The target is a DUF1330 domain-containing protein from the Burkholderia cepacia complex. Its binding site is a mostly helical surface where prolines, alanine and leucines form a nonpolar patch, bordered by charged residues and a loop tyrosine. The binder is a nanobody, numbered sequentially along its chain rather than by an antibody scheme. All structures and outcomes here are computed, and none has been checked by experiment.

Target sequence: MSFYFVATYNISDRTAYEPYPALVGPLLARHGGEVLVADYGAKTLEGTSREVCVVIRFASRETALSWYNDPDYAGPRGVRMQASSDGVALFAAAFARQA

Starting nanobody: QVQLVESGGGLVQAGGSLRLSCAASGFTFSSKVMRWYRQAPGKEREWVAAIISSGDSTYYADSVKGRFTISRDNAKNTVYLQMNSLKPEDTAVYYCNVLIYSREYGYSEYWGQGTQVTVSA

Predicted starting complex, target first:
């Protein structure tokens, strides 16, 4: 069952943020993460305005966790978190449709 | 037009060293993260190392940590990969790579043509 990383946030320090996309890509590939959405001009319909929307699909909860907890990701994760504000990052399970 | 040209590959015995270079043009080199990848025959291209625009932070795949060093010279628009303690499993075509953002296309990857590294037992 597919498992999803969903994040939305604002970039508060663009210079500090700049390396993050180039660093995270290889780590996602290592764990089979597929970027479905990486929108840097997202339109917020309700609530706090957030310009970045990321959705990444993993084959399972286990592979998603293996990525998020990869020791090599700790540095890049810190870069993203320190350079952003108003952020939410979460894992969500795929919706199973009834036949 | 973005160009990346790798050089410095060759044949070396296990335990030996090589230094790869990647000359870059067609973009603002000093503002971009530069990356090295490699591809062994029959295998997927895998990431090796990255260096941020200032050169202050470097990142490595586990398989090369402690043996490979990425560096850059922003005045020469060149990124380097110093490869020490080479092993036969390091045999691959090595590519440099840059990820460039544009409002029109989002992030696009650019690759060099690659340089062959062969490590004999």
């Amino acid at each position: 069952m597919s498992f999803y990383f969903v994040a939305t946030y604002n970039i508060s320090d663009r210079t500090a943020y700049e390396p993050y996309p180039a660093l995270v890509g290889p780590l996602l590939a290592r764990h089979g993460g597929e970027v479905l959405v990486a929108d840097y001009g997202a339109k917020t319909l309700e609530g706090t305005s957030r310009e970045v929307c990321v959705v990444i699909r993993f084959a399972s909860r286990e592979t998603a966790l293996s990525w998020y907890n990869d020791p090599d990701y700790a540095g890049p994760r810190g870069v993203r978190m320190q350079a952003s504000s108003d952020g939410v990052a979460l894992f969500a399970a795929a919706f199973a449709r009834q036949a | 037009q973005v160009q990346l040209v790798e050089s410095g590959g060759g044949l070396v015995q296990a335990g030996g060293s090589l230094r790869l270079s990647c000359a870059a043009s067609g973009f603002t080199f000093s503002s971009k993260v530069m990356r090295w990848y490699r591809q062994a025959p029959g295998k997927e291209r895998e990431w090796v190392a990255a260096i941020i625009s200032s050169g202050d932070s470097t990142y490595y795949a586990d398989s090369v940590k402690g043996r490979f060093t990425i560096s850059r010279d922003n005045a020469k628009n060149t990124v380097y990969l110093q490869m020490n303690s080479l092993k036969p499993e390091d045999t691959a075509v090595y590519y440099c790579n840059v990820l460039i953002y544009s409002r029109e296309y989002g992030y696009s990857e650019y690759w060099g043509q690659g340089t062959q590294v062969t490590v004999s037992a």

The starting nanobody is the first working design, and each round is compared with the working design of the moment.

## Round 1: Val33 to Leu

With Val33 to Leu installed, the nanobody is predicted to be a far inferior binder. Val33, in CDR1, rests against the target's Pro19 and Ala22, whereas the leucine variant has no reliable docked position. Leucine is just as nonpolar but reaches farther, which suggests there is little spare room here.

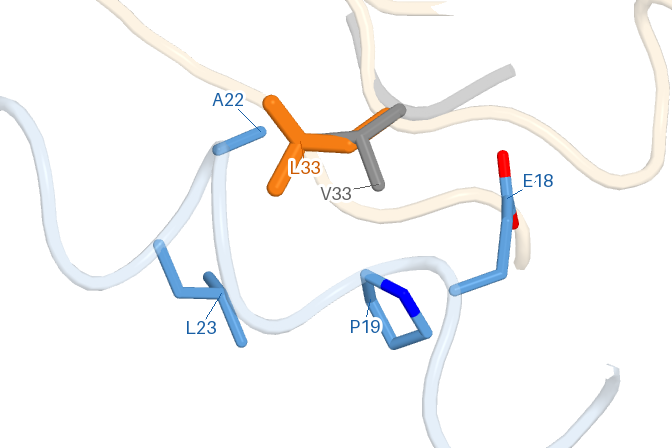
Val33 to Leu beside the target's Pro19 and Ala22, with the old side chain gray, the new one orange and target residues blue. Throughout, dashed lines are the polar contacts of just the one model drawn; the text follows the consensus of the predictions, so the two can differ.

## Round 2: Tyr59 to Phe

For binding to the target, Tyr59 to Phe is predicted to be harmful. This CDR2 tyrosine lies against the target's Leu23 and Pro76. Phenylalanine keeps the ring and drops the hydroxyl, yet the complex can no longer be placed with confidence. The tyrosine's contacts do not explain why.

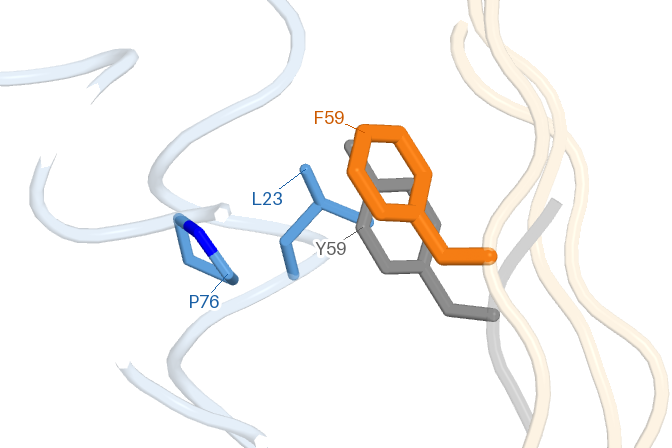
Tyr59 to Phe near the target's Leu23 and Pro76.

## Round 3: Lys32 to Arg

The predicted binding outlook for Lys32 to Arg is negative. Lys32 in CDR1 only grazes the target's Glu18, while arginine forms a salt bridge with it. The new contact does not account for the decline, though exposed ion pairs often gain little because water already solvates both charges.

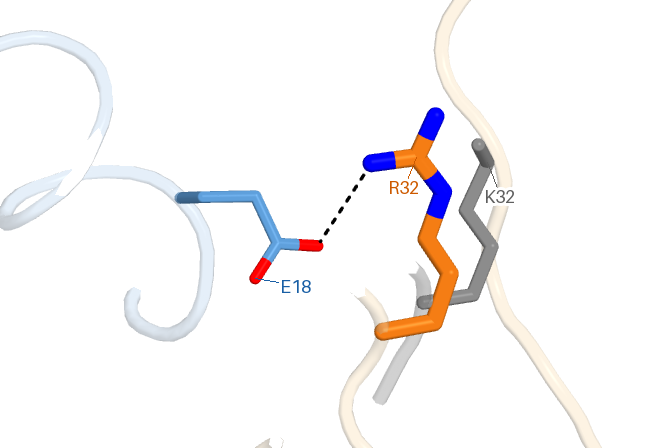
Lys32 to Arg near the target's Glu18.

## Round 4: Tyr107 to Phe

The Tyr107 to Phe variant's predicted affinity decreases. Both rings sit against the target's Pro21 and Tyr40, so this CDR3 position keeps its partners. The hydroxyl may help through solvation or loop shape, but the contacts leave that open.

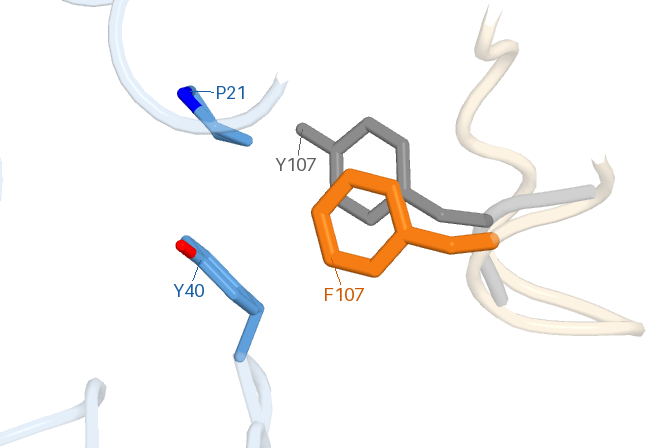
Tyr107 to Phe with the target's Pro21 and Tyr40.

## Round 5: Tyr59 to Val

After Tyr59 to Val, the predicted affinity is lower. No dependable arrangement replaces the one that had the tyrosine on the target's Leu23 and Pro76. Valine may be too short to cover that surface, although round 2 shows that size alone is not enough.

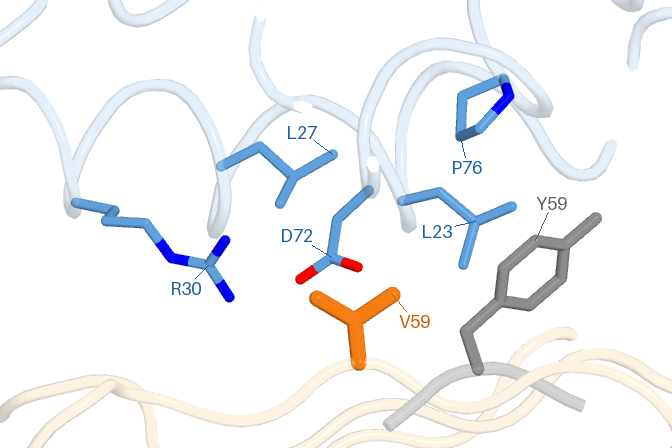
Tyr59 to Val among the target's Leu23, Leu27 and Pro76.

## Round 6: Lys32 to Asn, Arg35 to Ile, Tyr101 to Val

With Lys32 to Asn, Arg35 to Ile and Tyr101 to Val installed, the nanobody is expected to bind far less well. Its position on the target becomes uncertain. Arg35 in CDR1 normally lies against the target's Ala22 and hydrogen-bonds to its backbone, which an isoleucine side chain cannot do. Lys32 and the CDR3 residue Tyr101 only brush the target's Glu18 and Tyr40, respectively. Arg35 has the most to lose, but the three effects cannot be separated.

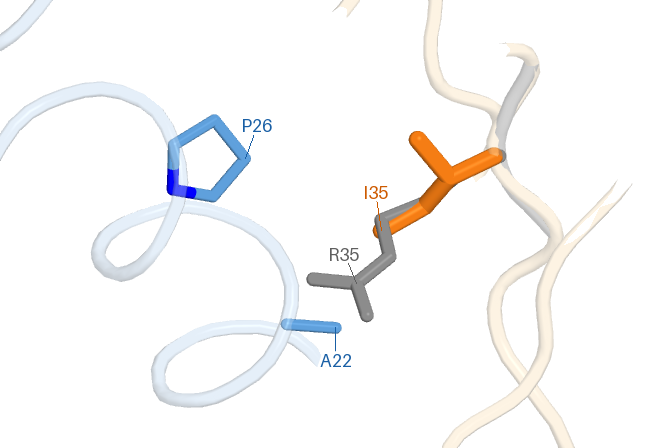
Arg35 to Ile near the target's Ala22 and Pro26, with the variant laid onto the earlier design's pose.

## Round 7: Val33 to Lys

For binding, Val33 to Lys is predicted to be very harmful. Valine's fit against the target's Pro19 and Ala22 gives way to an unresolved complex. Lysine is longer and brings a charge to a nonpolar spot, and either could be costly.

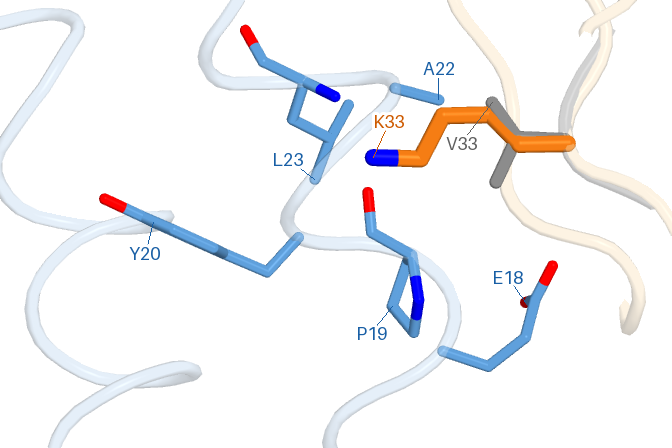
Val33 to Lys near the target's Pro19 and Ala22, superimposed on the earlier design's pose.

## Round 8: Val33 to Tyr

The computed binding outlook for Val33 to Tyr is strongly negative. Again no trustworthy docking emerges. Aromatic rings often stack well on proline, but the space valine fills beside the target's Pro19 and Ala22 appears too tight for one.

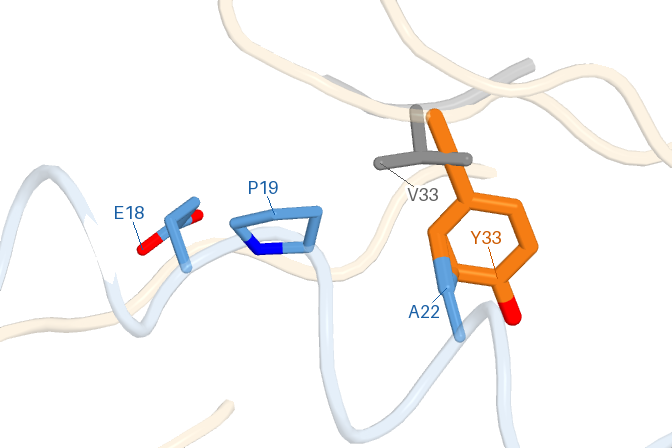
Val33 to Tyr beside the target's Glu18, Pro19 and Ala22.

## Round 9: Arg35 to Leu

The Arg35 to Leu variant's predicted affinity falls sharply. The nanobody finds no clear placement, and this time Arg35 is the only residue changed. Leucine could offer nonpolar contact with the target's Ala22 but cannot donate a side-chain hydrogen bond to its backbone, so that bond is probably an anchor.

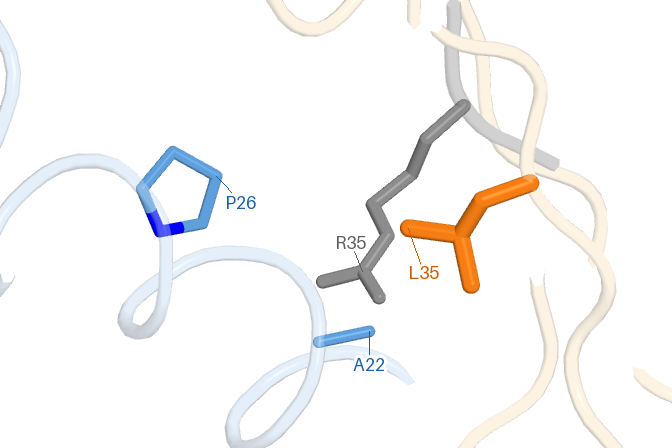
Arg35 to Leu near the target's Ala22 and Pro26.

## Round 10: Tyr59 to Arg

After Tyr59 to Arg, the predicted affinity is much lower. The variant has no convincing bound orientation. The tyrosine's partners, the target's Leu23 and Pro76, are nonpolar and would offer little compensation for burying a positive charge.

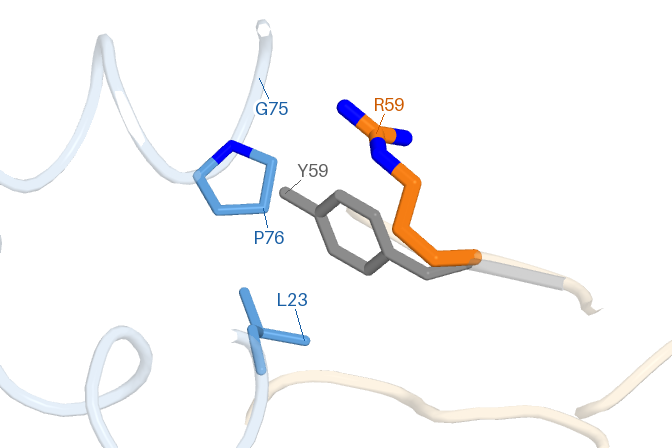
Tyr59 to Arg near the target's Leu23 and Pro76, overlaid on the earlier design's pose.

## Round 11: Val33 to Leu, Ala50 to Trp, Tyr59 to Ile

With Val33 to Leu, Ala50 to Trp and Tyr59 to Ile installed, the nanobody is predicted to be a much poorer binder. It cannot be docked reliably. Ala50 in CDR2 just reaches the target's Leu23, so tryptophan may crowd it, while isoleucine removes the ring that meets Leu23 and Pro76. Val33 to Leu is already very damaging alone, so the other two mutations cannot be judged.

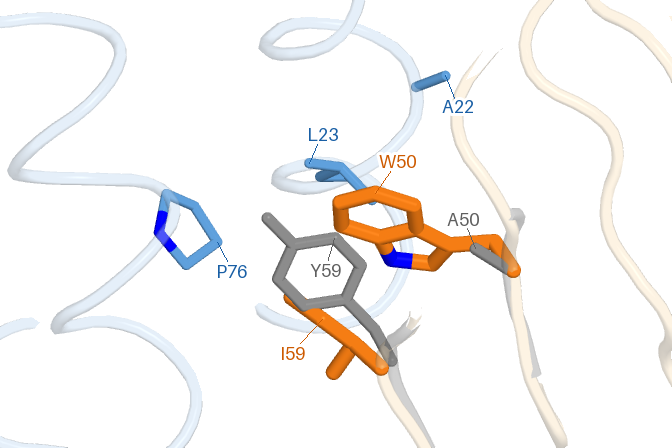
Tyr59 to Ile and Ala50 to Trp near the target's Ala22, Leu23 and Pro76, laid onto the earlier design's pose.

## Round 12: Ser31 to Asn, Arg35 to Trp, Tyr101 to Phe

For binding, Ser31 to Asn, Arg35 to Trp and Tyr101 to Phe together are predicted to be highly detrimental. The bound arrangement is again undetermined. Ser31 in CDR1 and Tyr101 start with only marginal contacts, to the target's Glu18 and Tyr40. Rigid tryptophan is unlikely to reproduce arginine's bond to the target's Ala22 backbone, which fits round 9 but is not isolated here.

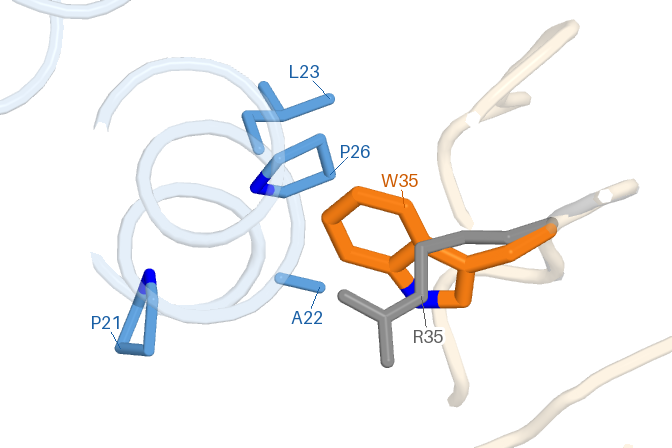
Arg35 to Trp near the target's Ala22 and Pro26, superimposed on the earlier design's pose.

## Round 13: Ser53 to Val

The predicted binding outlook for Ser53 to Val is very unfavorable. Ser53 in CDR2 has no persistent target contact, yet the variant loses its well-defined placement. The contacts offer no explanation, though a branched side chain might distort the loop.

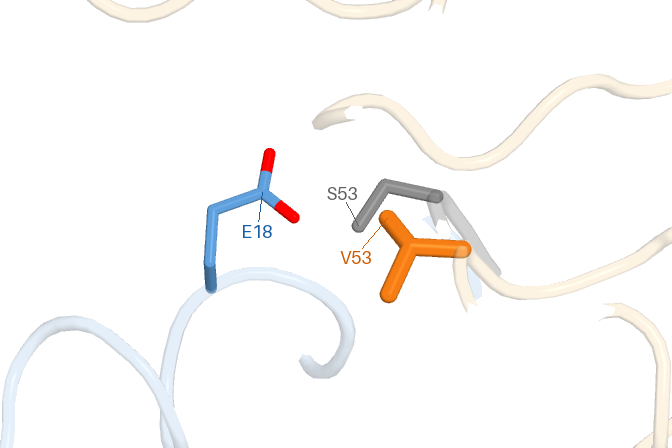
Ser53 to Val with the target's Glu18.

## Round 14: Ile52 to Thr, Tyr59 to Met, Tyr101 to Phe

The variant combining Ile52 to Thr, Tyr59 to Met and Tyr101 to Phe rises in predicted affinity. In CDR2, Ile52 only skims the target's Pro19, whereas Thr52 sits against Leu23. Met59 keeps the target's Leu23 and trades Pro76 for Leu27, plausibly because a flexible nonpolar chain can mold to the two leucines. Phe101 turns a glancing contact with the target's Tyr40 into packing on both Tyr40 and Arg14.

Elsewhere, Val33 gains the target's Leu23. The binder's Asp62 loses an unfavorable closeness to the target's Asp72, though its Lys65 now approaches the like-charged Arg30 of the target. No single mutation can take the credit, and all three enter the working design.

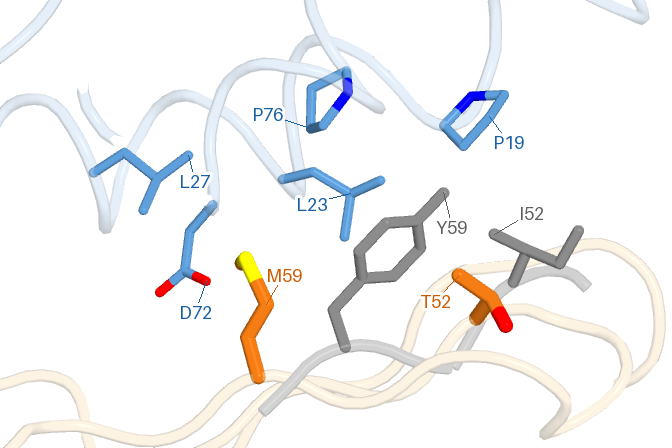
Tyr59 to Met and Ile52 to Thr among the target's Pro19, Leu23, Leu27 and Pro76.

## Round 15: Tyr105 to Arg

After Tyr105 to Arg, the predicted affinity is about the same. Neither side chain at this CDR3 position touches the target consistently, which may be why such a different chemistry is tolerated. The working design keeps Tyr105.

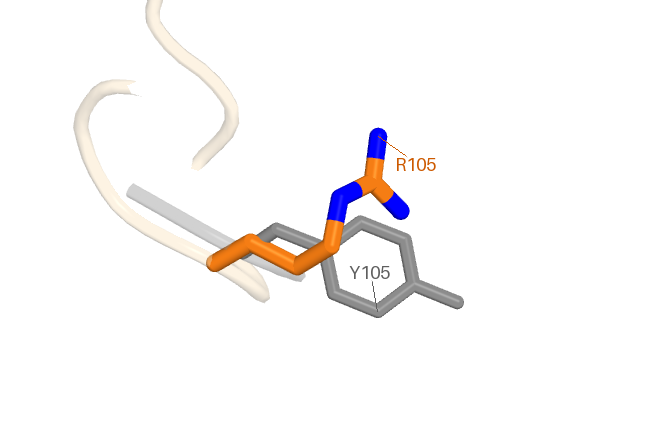
Tyr105 to Arg, with no target residue close enough to draw.

## Round 16: Glu109 to Asp

With Glu109 to Asp installed, the nanobody is predicted to be a superior binder. This CDR3 residue stays acidic, becomes one carbon shorter and has no lasting target contact in either form. Val33 and Thr52 even lose their packing on the target's Leu23, so the contacts do not explain the gain. An effect on loop shape is possible. Asp109 joins the working design.

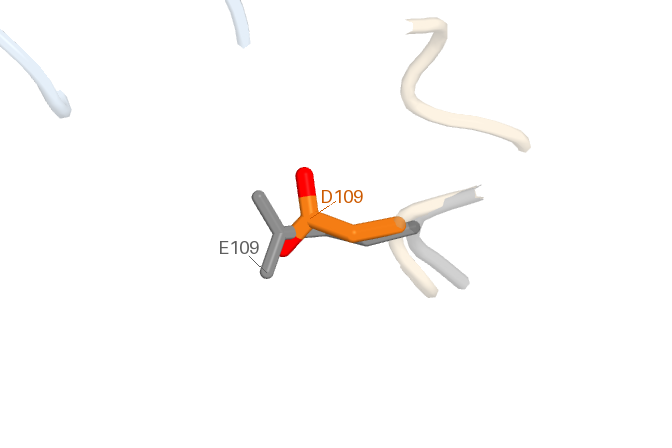
Glu109 to Asp, with no target residue near enough to show.

## Round 17: Val33 to Pro

For binding, Val33 to Pro is predicted to be severely harmful. Proline keeps the target's Pro19 and Ala22 and adds Leu23. The binder's Lys32, Arg35 and Thr52 also gain packing, on the target's Glu18, Pro26 and Leu23 respectively, but the framework residue Lys65 loses its salt bridge to the target's Asp72. That loss, or proline's constraint on the backbone, may outweigh the added contacts.

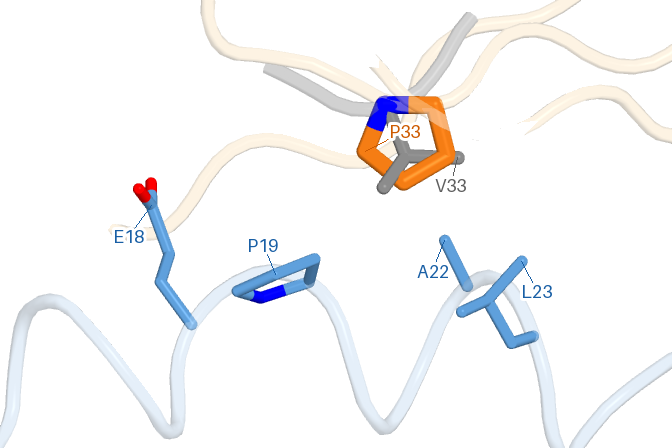
Val33 to Pro beside the target's Pro19, Ala22 and Leu23.

## Round 18: Met59 to Tyr

The computed binding outlook for Met59 to Tyr is negative. The restored tyrosine keeps the target's Leu23 but meets Asp72 instead of Leu27. This reversal isolates position 59 and favors methionine in the current background, probably for its fit against both leucines. The working design keeps Met59.

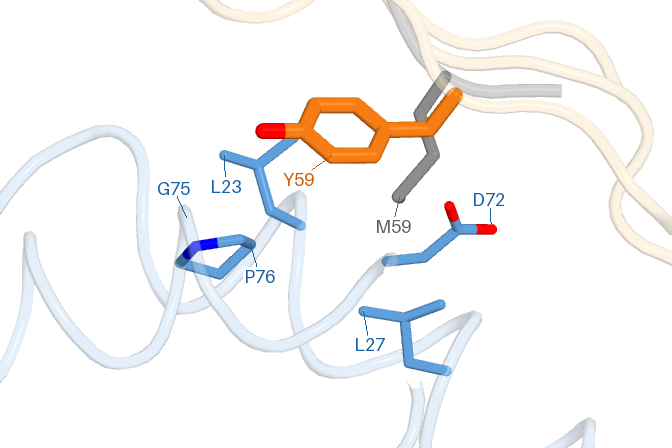
Met59 to Tyr among the target's Leu23, Leu27 and Asp72.

## The resulting design

The best design overall comes from round 16 and carries Ile52 to Thr, Tyr59 to Met, Tyr101 to Phe and Glu109 to Asp. It is predicted to bind far better than the start, with moderate confidence in the modelled interface.

Final nanobody: QVQLVESGGGLVQAGGSLRLSCAASGFTFSSKVMRWYRQAPGKEREWVAAITSSGDSTMYADSVKGRFTISRDNAKNTVYLQMNSLKPEDTAVYYCNVLIFSREYGYSDYWGQGTQVTVSA

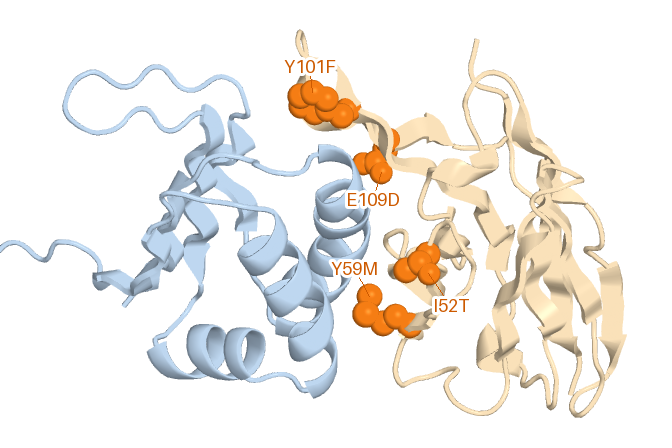
The whole final complex, with the target pale blue, the binder pale orange and side chains that differ from the start as orange spheres.

## What this target wants

The predictions favor close coverage of the target's nonpolar helical patch, held by a few polar contacts. On the binder, they favor compact Val33 against the target's Pro19 and Ala22, Arg35 bonding to the Ala22 backbone, and flexible, nonpolar Met59 across Leu23 and Leu27.

In CDR3, they favor Tyr107, hydroxyl included, against the target's Tyr17, Pro21 and Tyr40. The binder's Phe101 covers the target's Arg14 and Tyr40, though neither it nor Thr52 is tested alone. The binder's Trp47 on the target's Pro26, Leu99 on Pro21 and Ala22, and Lys65 paired with Asp72 complete the interface and are never mutated.

The predictions disfavor larger residues or proline at binder position 33, hydrophobic replacements for Arg35, arginine at 32, and arginine, valine or phenylalanine at 59. Extra contacts are no guarantee of better predicted binding, and positions without steady contact can still matter: aspartate is favored at 109, while valine at 53 is best avoided.